The target is a late embryogenesis abundant protein with an LEA-2 subgroup domain, from Phycisphaera mikurensis. The site combines helical surface, short stretches of strand and several loops, and the binder facing it is a 69-residue minibinder built from strands.

Target sequence: MLVTSMLLPAVAGCGIPRSIGRAVTEGFVERPTIELVDLAVTRRTPEGVAFAATVEMSNPNAVELPLSGIGMTLSVKGLGSFDAPSPPSVSLPPRGSKRMVLRGALPAPVPADATLDGRAYRCAVAATYVPPGELREIGTESGFPLPVTRTSVRGTLGRADAGT

Starting binder: GFKDVTVYVDDDDDDIYIYIYFVRHNGKDKIVIILEKDDETILIVLIDEKGKIVDIDGDKDIDVEIIVN

Backbone model:
């Protein structure tokens, strides 16, 4: 799917210096990173299966990095998929990390004694963060979309160390 | 304010989408440029009222050429 630039008469008035900017500005911010630390079944009932995903987000920057939202899409073979709702906002400490738990459930008719270990899954986690400085002020005032960082992990349900 | 903005991305993929926002902040016209790939923001650039890049967020390795008139 292609989403085009909003307005670009690329022609008139050459003569303004071009800028190819890197790293030297005070405002440079590296994206935070997301790691899926654990995915566990937390509850099984005749009506469904509940999951908890523990994610760790890391901030490589020297400034605090507020998150405005975190979302998860989890698909489990034979059970279906769901999107977890956005949790409350948190902030990542400078050059640090935080763990958080994302929860959801699938309405899956699984016998109470059935084993879920070994089922394939795909877990995609996306986080929206607020860049520091002037971009934060503009984003707050203008409502343009905040930046999103994303990861996708495949694995099998079971022991936490199997999720890599 | 600004009349034209052109953005070129030196990348082998056709999967990068470019969004250009003309905004007014503290009484001044500014430009926010956003590059996306696979629903992930890979670069945000803030250009001030004088056409200068004052903030960059994202991947350091993306080569972008921005022309502001």
């Amino acid at each position: 799917m292609l989403v085009t630039s909003m307005l670009l008469p690329a022609v008139a008035g050459c003569g303004i210096p071009r800028s190819i900017g890197r790293a030297v500005t005070e405002g440079f911010v590296e994206r935070p990173t997301i790691e899926l630390v654990d995915l566990a079944v937390t509850r099984r009932t005749p009506e469904g299966v509940a999951f908890a995903a523990t994610v760790e987000m890391s901030n490589p920057n020297a400034v605090e990095l507020p998150l405005s939202g975190i979302g998860m899409t989890l698909s489990v073979k034979g059970l279906g998929s769901f999107d977890a709702p956005s949790p409350p906002s948190v902030s990542l400490p400078p050059r640090g990390s935080k763990r958080m738990v994302l929860r959801g459930a699938l309405p899956a008719p699984v016998p109470a004694d059935a084993t879920l270990d070994g089922r394939a899954y795909r877990c995609a986690v996306a986080a929206t963060y607020v860049p520091p400085g002037e971009l934060r002020e503009i984003g707050t005032e203008s409502g343009f979309p905040l930046p999103v960082t994303r990861t996708s992990v495949r694995g099998t349900l079971g022991r936490a160390d199997a999720g890599t | 304010g600004f009349k034209d903005v052109t953005v070129y991305v030196d990348d082998d993929d056709d999967d990068i989408y470019i969004y250009i926002y003309f905004v007014r902040h503290n009484g001044k016209d500014k430009i926010v440029i956003i590059l996306e790939k696979d629903d992930e923001t890979i670069l945000i650039v803030l250009i001030d009222e004088k056409g200068k890049i004052v903030d960059i967020d994202g991947d350091k390795d993306i080569d972008v050429e921005i022309i502001v008139n």

Every structure and change in binding described here is a computed prediction, with no measurement to confirm it. Each variant is compared with the parent, the best design up to that point.

## A loop and the tail

What does D39G/N69D do, in a binder loop and at the chain's end? Binding is predicted to stay about the same. In the parent, the backbone of D39 hydrogen-bonds to target R150, while N69 only grazes target I16. The variant cannot be placed reliably, so the fate of these contacts is unknown. The parent stays.

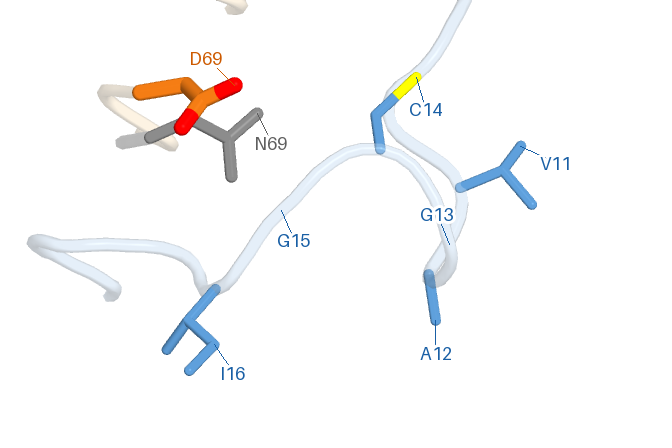
N69D near target residues V11 to I16, with the old side chain gray, the new one orange and the target's residues blue. Throughout, dashed lines are the polar contacts of just the one model drawn; only those that persist from model to model count as bonds in the text.

## Isoleucine at 17

How does Y17I fare in the binder's second strand? Predicted binding hardly changes. Y17 rests against target M1, whereas isoleucine finds no lasting partner. The binder shifts and its I53 meets target A23, which may offset the loss. The replacement is not kept.

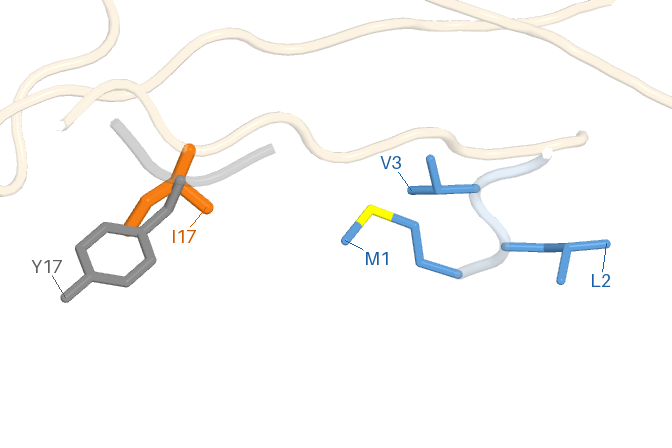
Y17I beside target M1, L2 and V3.

## The last residue

What about N69D alone? It is predicted to make little difference to binding. The variant's position is uncertain, but N69 only skims target I16, so there is probably little to lose. The parent is retained.

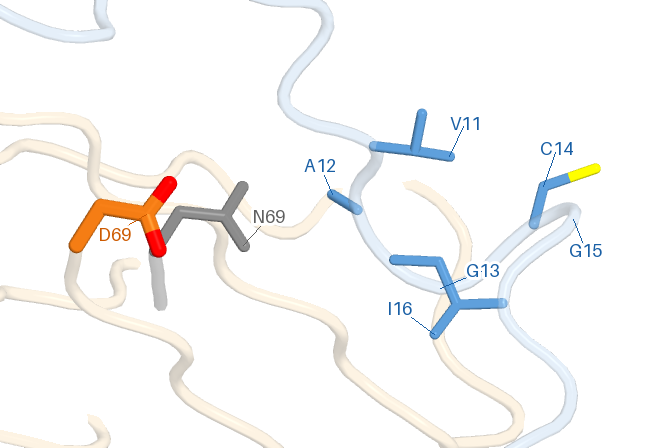
N69D with target residues V11 to I16.

## Glutamine at 65

Does E65Q, in the sixth strand, alter binding? No real change is predicted. E65 lies against target R18 in a salt bridge. Neutral glutamine gives that up and, with the binder repositioned, just brushes target L7. The charge pair seems dispensable, and the parent stays.

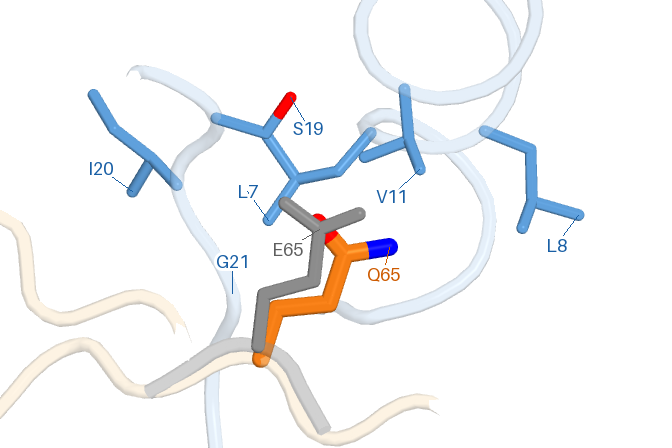
E65Q near target L7, L8 and I20, with the old binder laid onto the new pose.

## Positions 19 and 56

What follows from Y19G/I56D, in the second and fifth strands? The pair is predicted to impair binding. Y19 has no regular target contact, but I56 leans on target F28 and pairs its backbone with target V29. No reliable model of the variant emerges. Aspartate could be a poor neighbor for an aromatic ring, or glycine could weaken the binder's sheet. Neither replacement is kept.

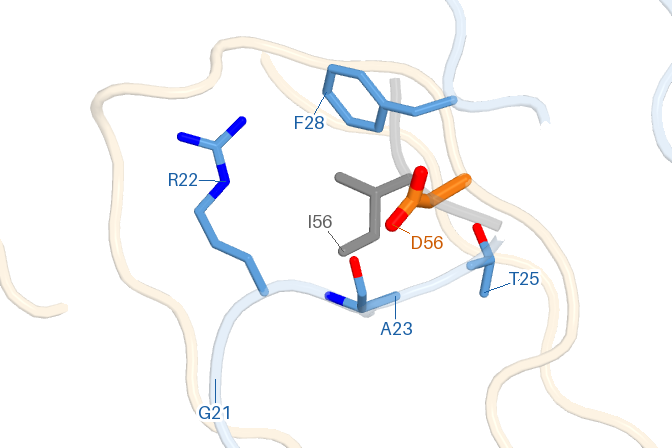
I56D near target R22, A23 and F28.

## Histidine at 17

How does Y17H compare? Binding is expected to be much as before. The binder moves, and histidine, like isoleucine, loses the contact with target M1. That contact appears to matter little. The parent remains.

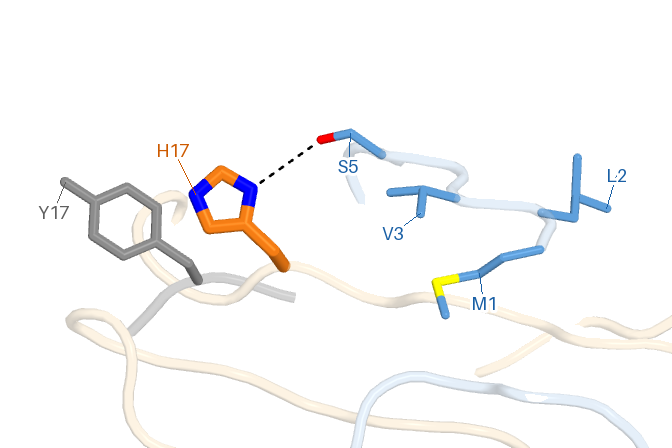
Y17H beside target M1, L2, V3 and S5.

## Tyrosine at 56

What does the larger ring of I56Y bring? Predicted binding stays level. Tyrosine preserves the contact with target F28 and the backbone pairing with target V29, and also reaches target I20. In the shifted complex, binder D55 hydrogen-bonds to the backbone of target L135. There seems to be room for bulk here but no reward, and isoleucine stays.

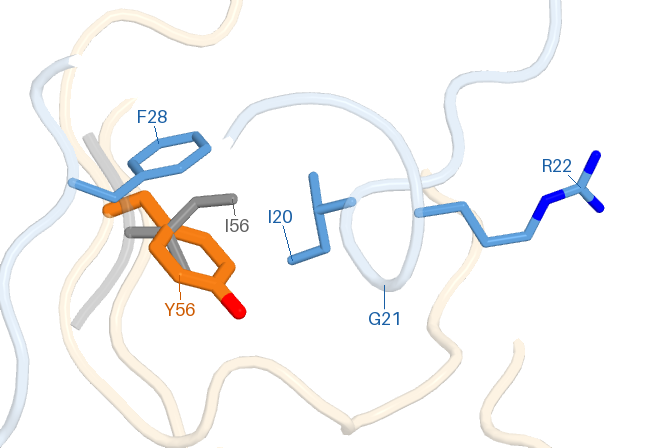
I56Y with target I20, G21, R22 and F28.

## Positions 22 and 54

What happens with F22I/V54Q, in the second and fifth strands? Binding is predicted to be essentially unchanged. F22 has no consistent target partner and V54 only grazes target E134, which may explain the indifference, though the variant's placement is doubtful. Neither is carried forward.

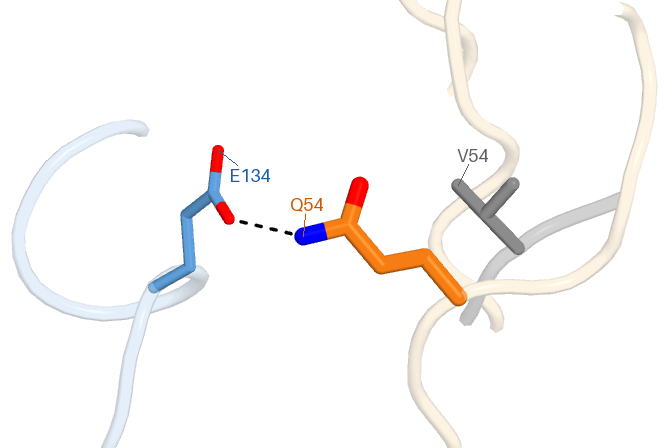
V54Q beside target E134.

## Positions 39 and 40

What comes of D39G/E40N, where a loop enters the fourth strand? This variant is predicted to improve binding. E40 forms a salt bridge with target R31 and lies against target T149 and R150. N40 trades the salt bridge for a hydrogen bond, rests against both arginines and keeps the hydrogen bond to the backbone of R150. G39 loses the backbone bond that D39 made to target R150, and only skims the surface. Meanwhile, target R31 loses its hydrogen bond to the backbone of binder T41 and pairs its own backbone with binder G58.

Flexible glycine may help the shorter amide settle. The earlier variant containing D39G showed no gain, which hints at a role for N40, but neither replacement is tested alone here. This variant becomes the parent.

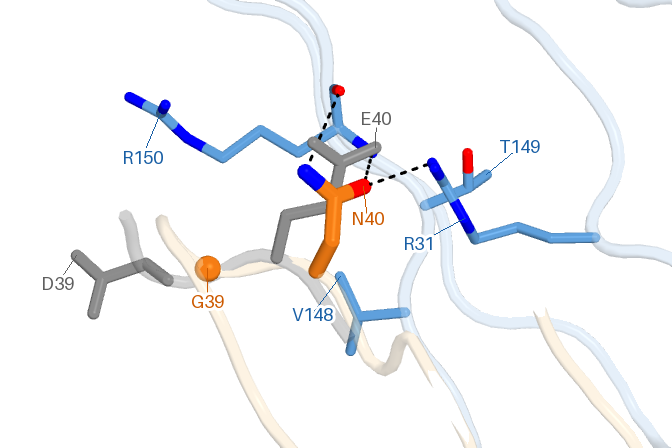
D39G/E40N with target R31, V148, T149 and R150.

## Threonine at 65

Does E65T matter in the new parent? It is predicted to leave binding about where it was. E65 now only brushes target P17 and R18, and threonine likewise skims R18 as the binder shifts. This position again looks tolerant, and glutamate stays.

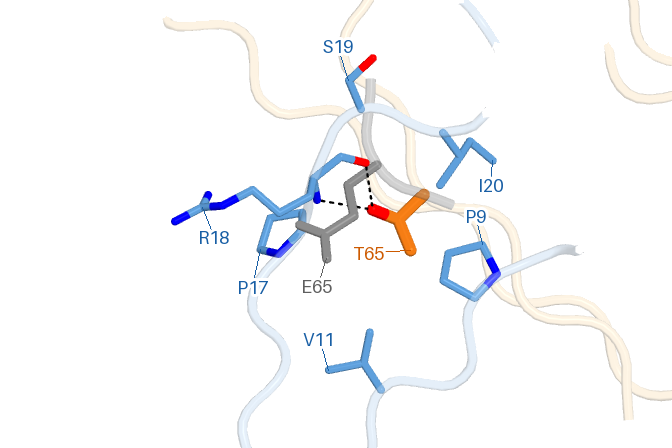
E65T near target P17, R18, S19 and I20.

## Positions 22 and 67

What is the effect of F22L/I67E, in the second and sixth strands? Little change in binding is predicted. Position 22 stays out of steady contact, and glutamate loses the contact of I67 with target G15. The binder moves, and its I56 and G58 lose their backbone pairing with target V29 and R31. The contacts do not explain why this costs so little. The parent is retained.

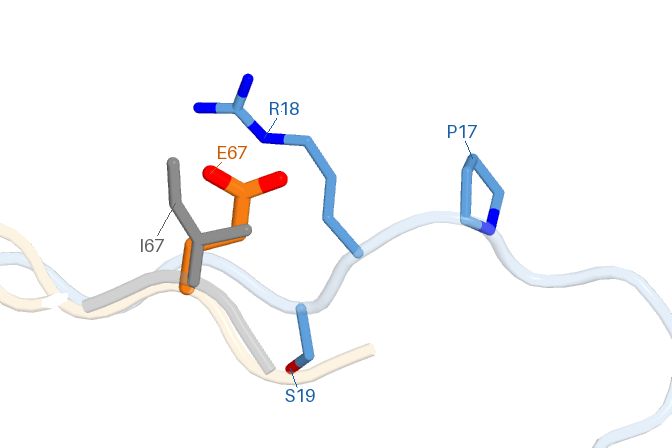
I67E near target P17, R18 and S19, with the old binder laid onto the new pose.

## Positions 38 and 40

How does D38N/N40H fare at the start of the fourth strand? It is predicted to impair binding severely. D38 has only a glancing contact with target R150, whereas N40 hydrogen-bonds to target R31 and the backbone of R150. The variant has no dependable placement. A bulkier ring may fit poorly between the arginines, although D38N could share the blame. Both are dropped.

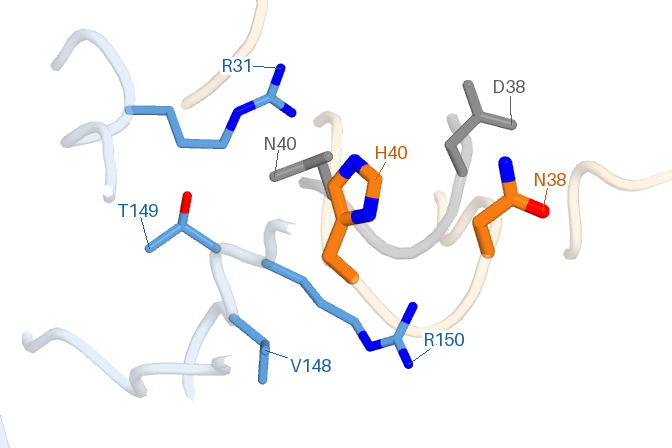
D38N/N40H with target R31, V148, T149 and R150.

## Aspartate at 40

What about N40D, which adds a charge at nearly the same size? The replacement is predicted to impair binding. An acid might seem ideal beside target R31 and R150, yet the complex can no longer be modelled with confidence. Asparagine can donate as well as accept side-chain hydrogen bonds, and it is cheaper to bury than a carboxylate. Either could explain why the amide is preferred. N40 stays.

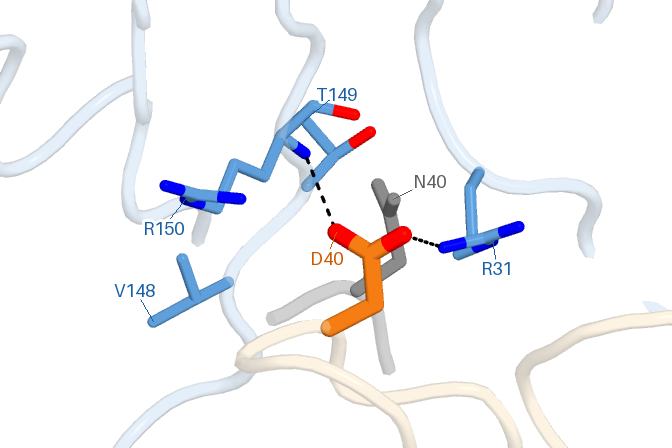
N40D with target R31, V148, T149 and R150.

## Positions 41 and 60

What does T41Q/K60E do, in the fourth strand and a later loop? A large impairment of binding is predicted. T41 sits against target P147 and V148, and hydrogen-bonds to the V148 backbone through both its backbone and its side chain. K60 lies against target F28 and forms a salt bridge with target E30. The variant's position is unresolved, but glutamine may be too long for threonine's role, and E60 could repel target E30. The two effects cannot be separated, and the parent stays.

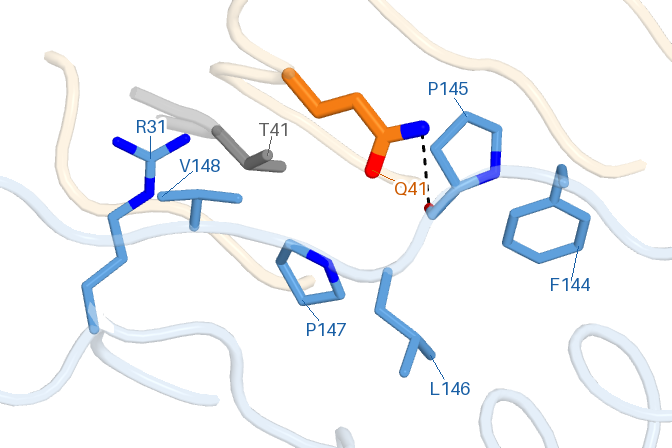
T41Q near target R31 and residues F144 to V148.

## Positions 25 and 55

What results from H25W/D55L, in the second and fifth strands? Together they are predicted to impair binding. H25 rests on target E134, E137 and I138 and hydrogen-bonds to target E141, while D55 touches target L135. With no trustworthy model of the variant, one possibility is that tryptophan is too large for this acidic helix face, though D55L may also contribute. Neither is kept.

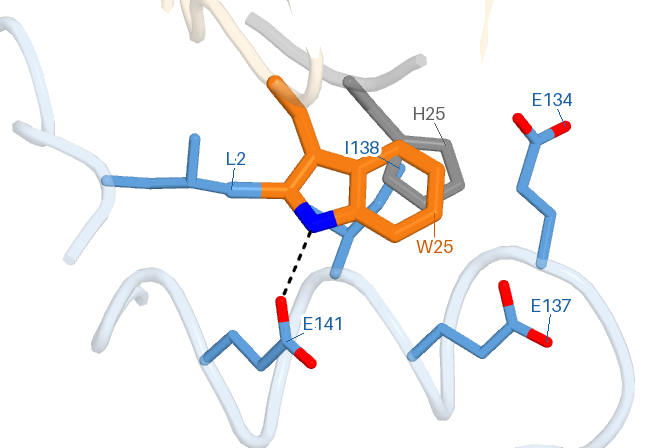
H25W with target E134, E137, I138 and E141.

## Positions 41 and 64

How does T41A/V64I fare, in the fourth and sixth strands? It is predicted to impair binding greatly. Alanine lacks the hydroxyl that T41 offers the backbone of target V148, and isoleucine adds bulk where V64 meets target I20. The variant cannot be positioned reliably. Both variants that remove T41 do very poorly, which points to threonine, but each carries another replacement. The parent remains.

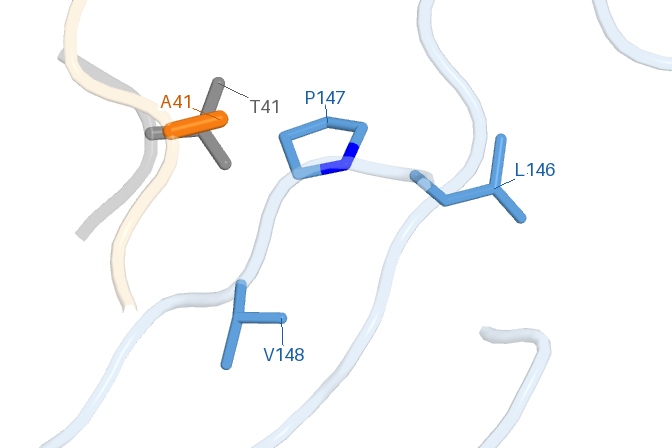
T41A beside target L146, P147 and V148.

## Valine at 57

What does D57V do in the fifth strand? It is predicted to improve binding by a wide margin. D57 lies against target V29 and Y129 and hydrogen-bonds to the tyrosine. Valine gives up that bond and the V29 contact, instead nestling against target Y129 and P147. The binder shifts, bringing its D55 near the like charge of target E134, yet the gain holds. A nonpolar, strand-favoring side chain probably suits this ring-lined patch better than a partly buried charge. The replacement is kept.

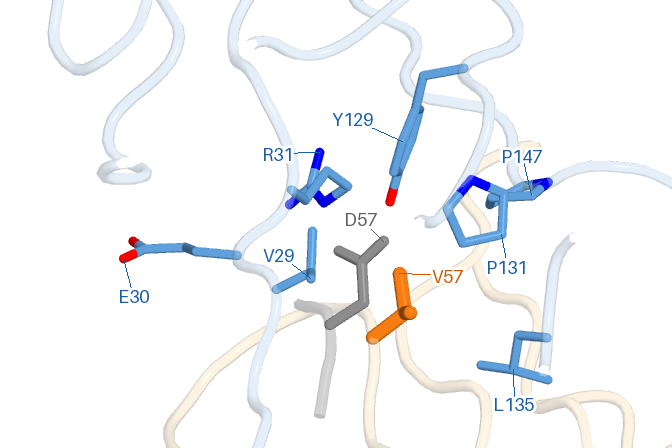
D57V with target V29, Y129, L135 and P147.

## What the target wants

The best design overall carries D39G/E40N/D57V. It is predicted to bind far better than the starting binder, and its interface is modelled with confidence.

Final binder: GFKDVTVYVDDDDDDIYIYIYFVRHNGKDKIVIILEKDGNTILIVLIDEKGKIVDIVGDKDIDVEIIVN

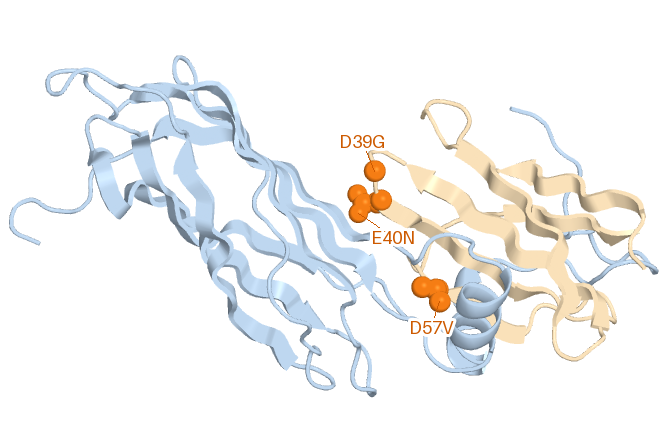
The final complex, with the target pale blue, the binder pale orange and the side chains that differ from the start as orange spheres.

The predictions favor a small nonpolar side chain at binder position 57, against target Y129 and P147, and a compact neutral amide at 40, between target R31 and R150, here preceded by glycine. They also appear to favor threonine at 41, bonded to the backbone of target V148. Position 56 accepts isoleucine or tyrosine against target F28, and the backbone of binder residues 56 and 58 pairs with target V29 and R31.

In the modelled interface, binder Y21, V23, V32, I34, I44 and L46 cover the nonpolar surface of target L135, I138 and F144, although none was varied. Binder H25, K30 and K60 meet target glutamates, and D59 pairs with target R31. Positions 17, 22, 65 and 69 seem tolerant of the replacements tried.

The predictions argue most directly against aspartate at 40 or 57, even where a salt bridge or hydrogen bond looks inviting. Less certainly, because the evidence comes from paired replacements, they disfavor losing T41, placing larger rings at 25 or 40, and putting acids at 56 or 60.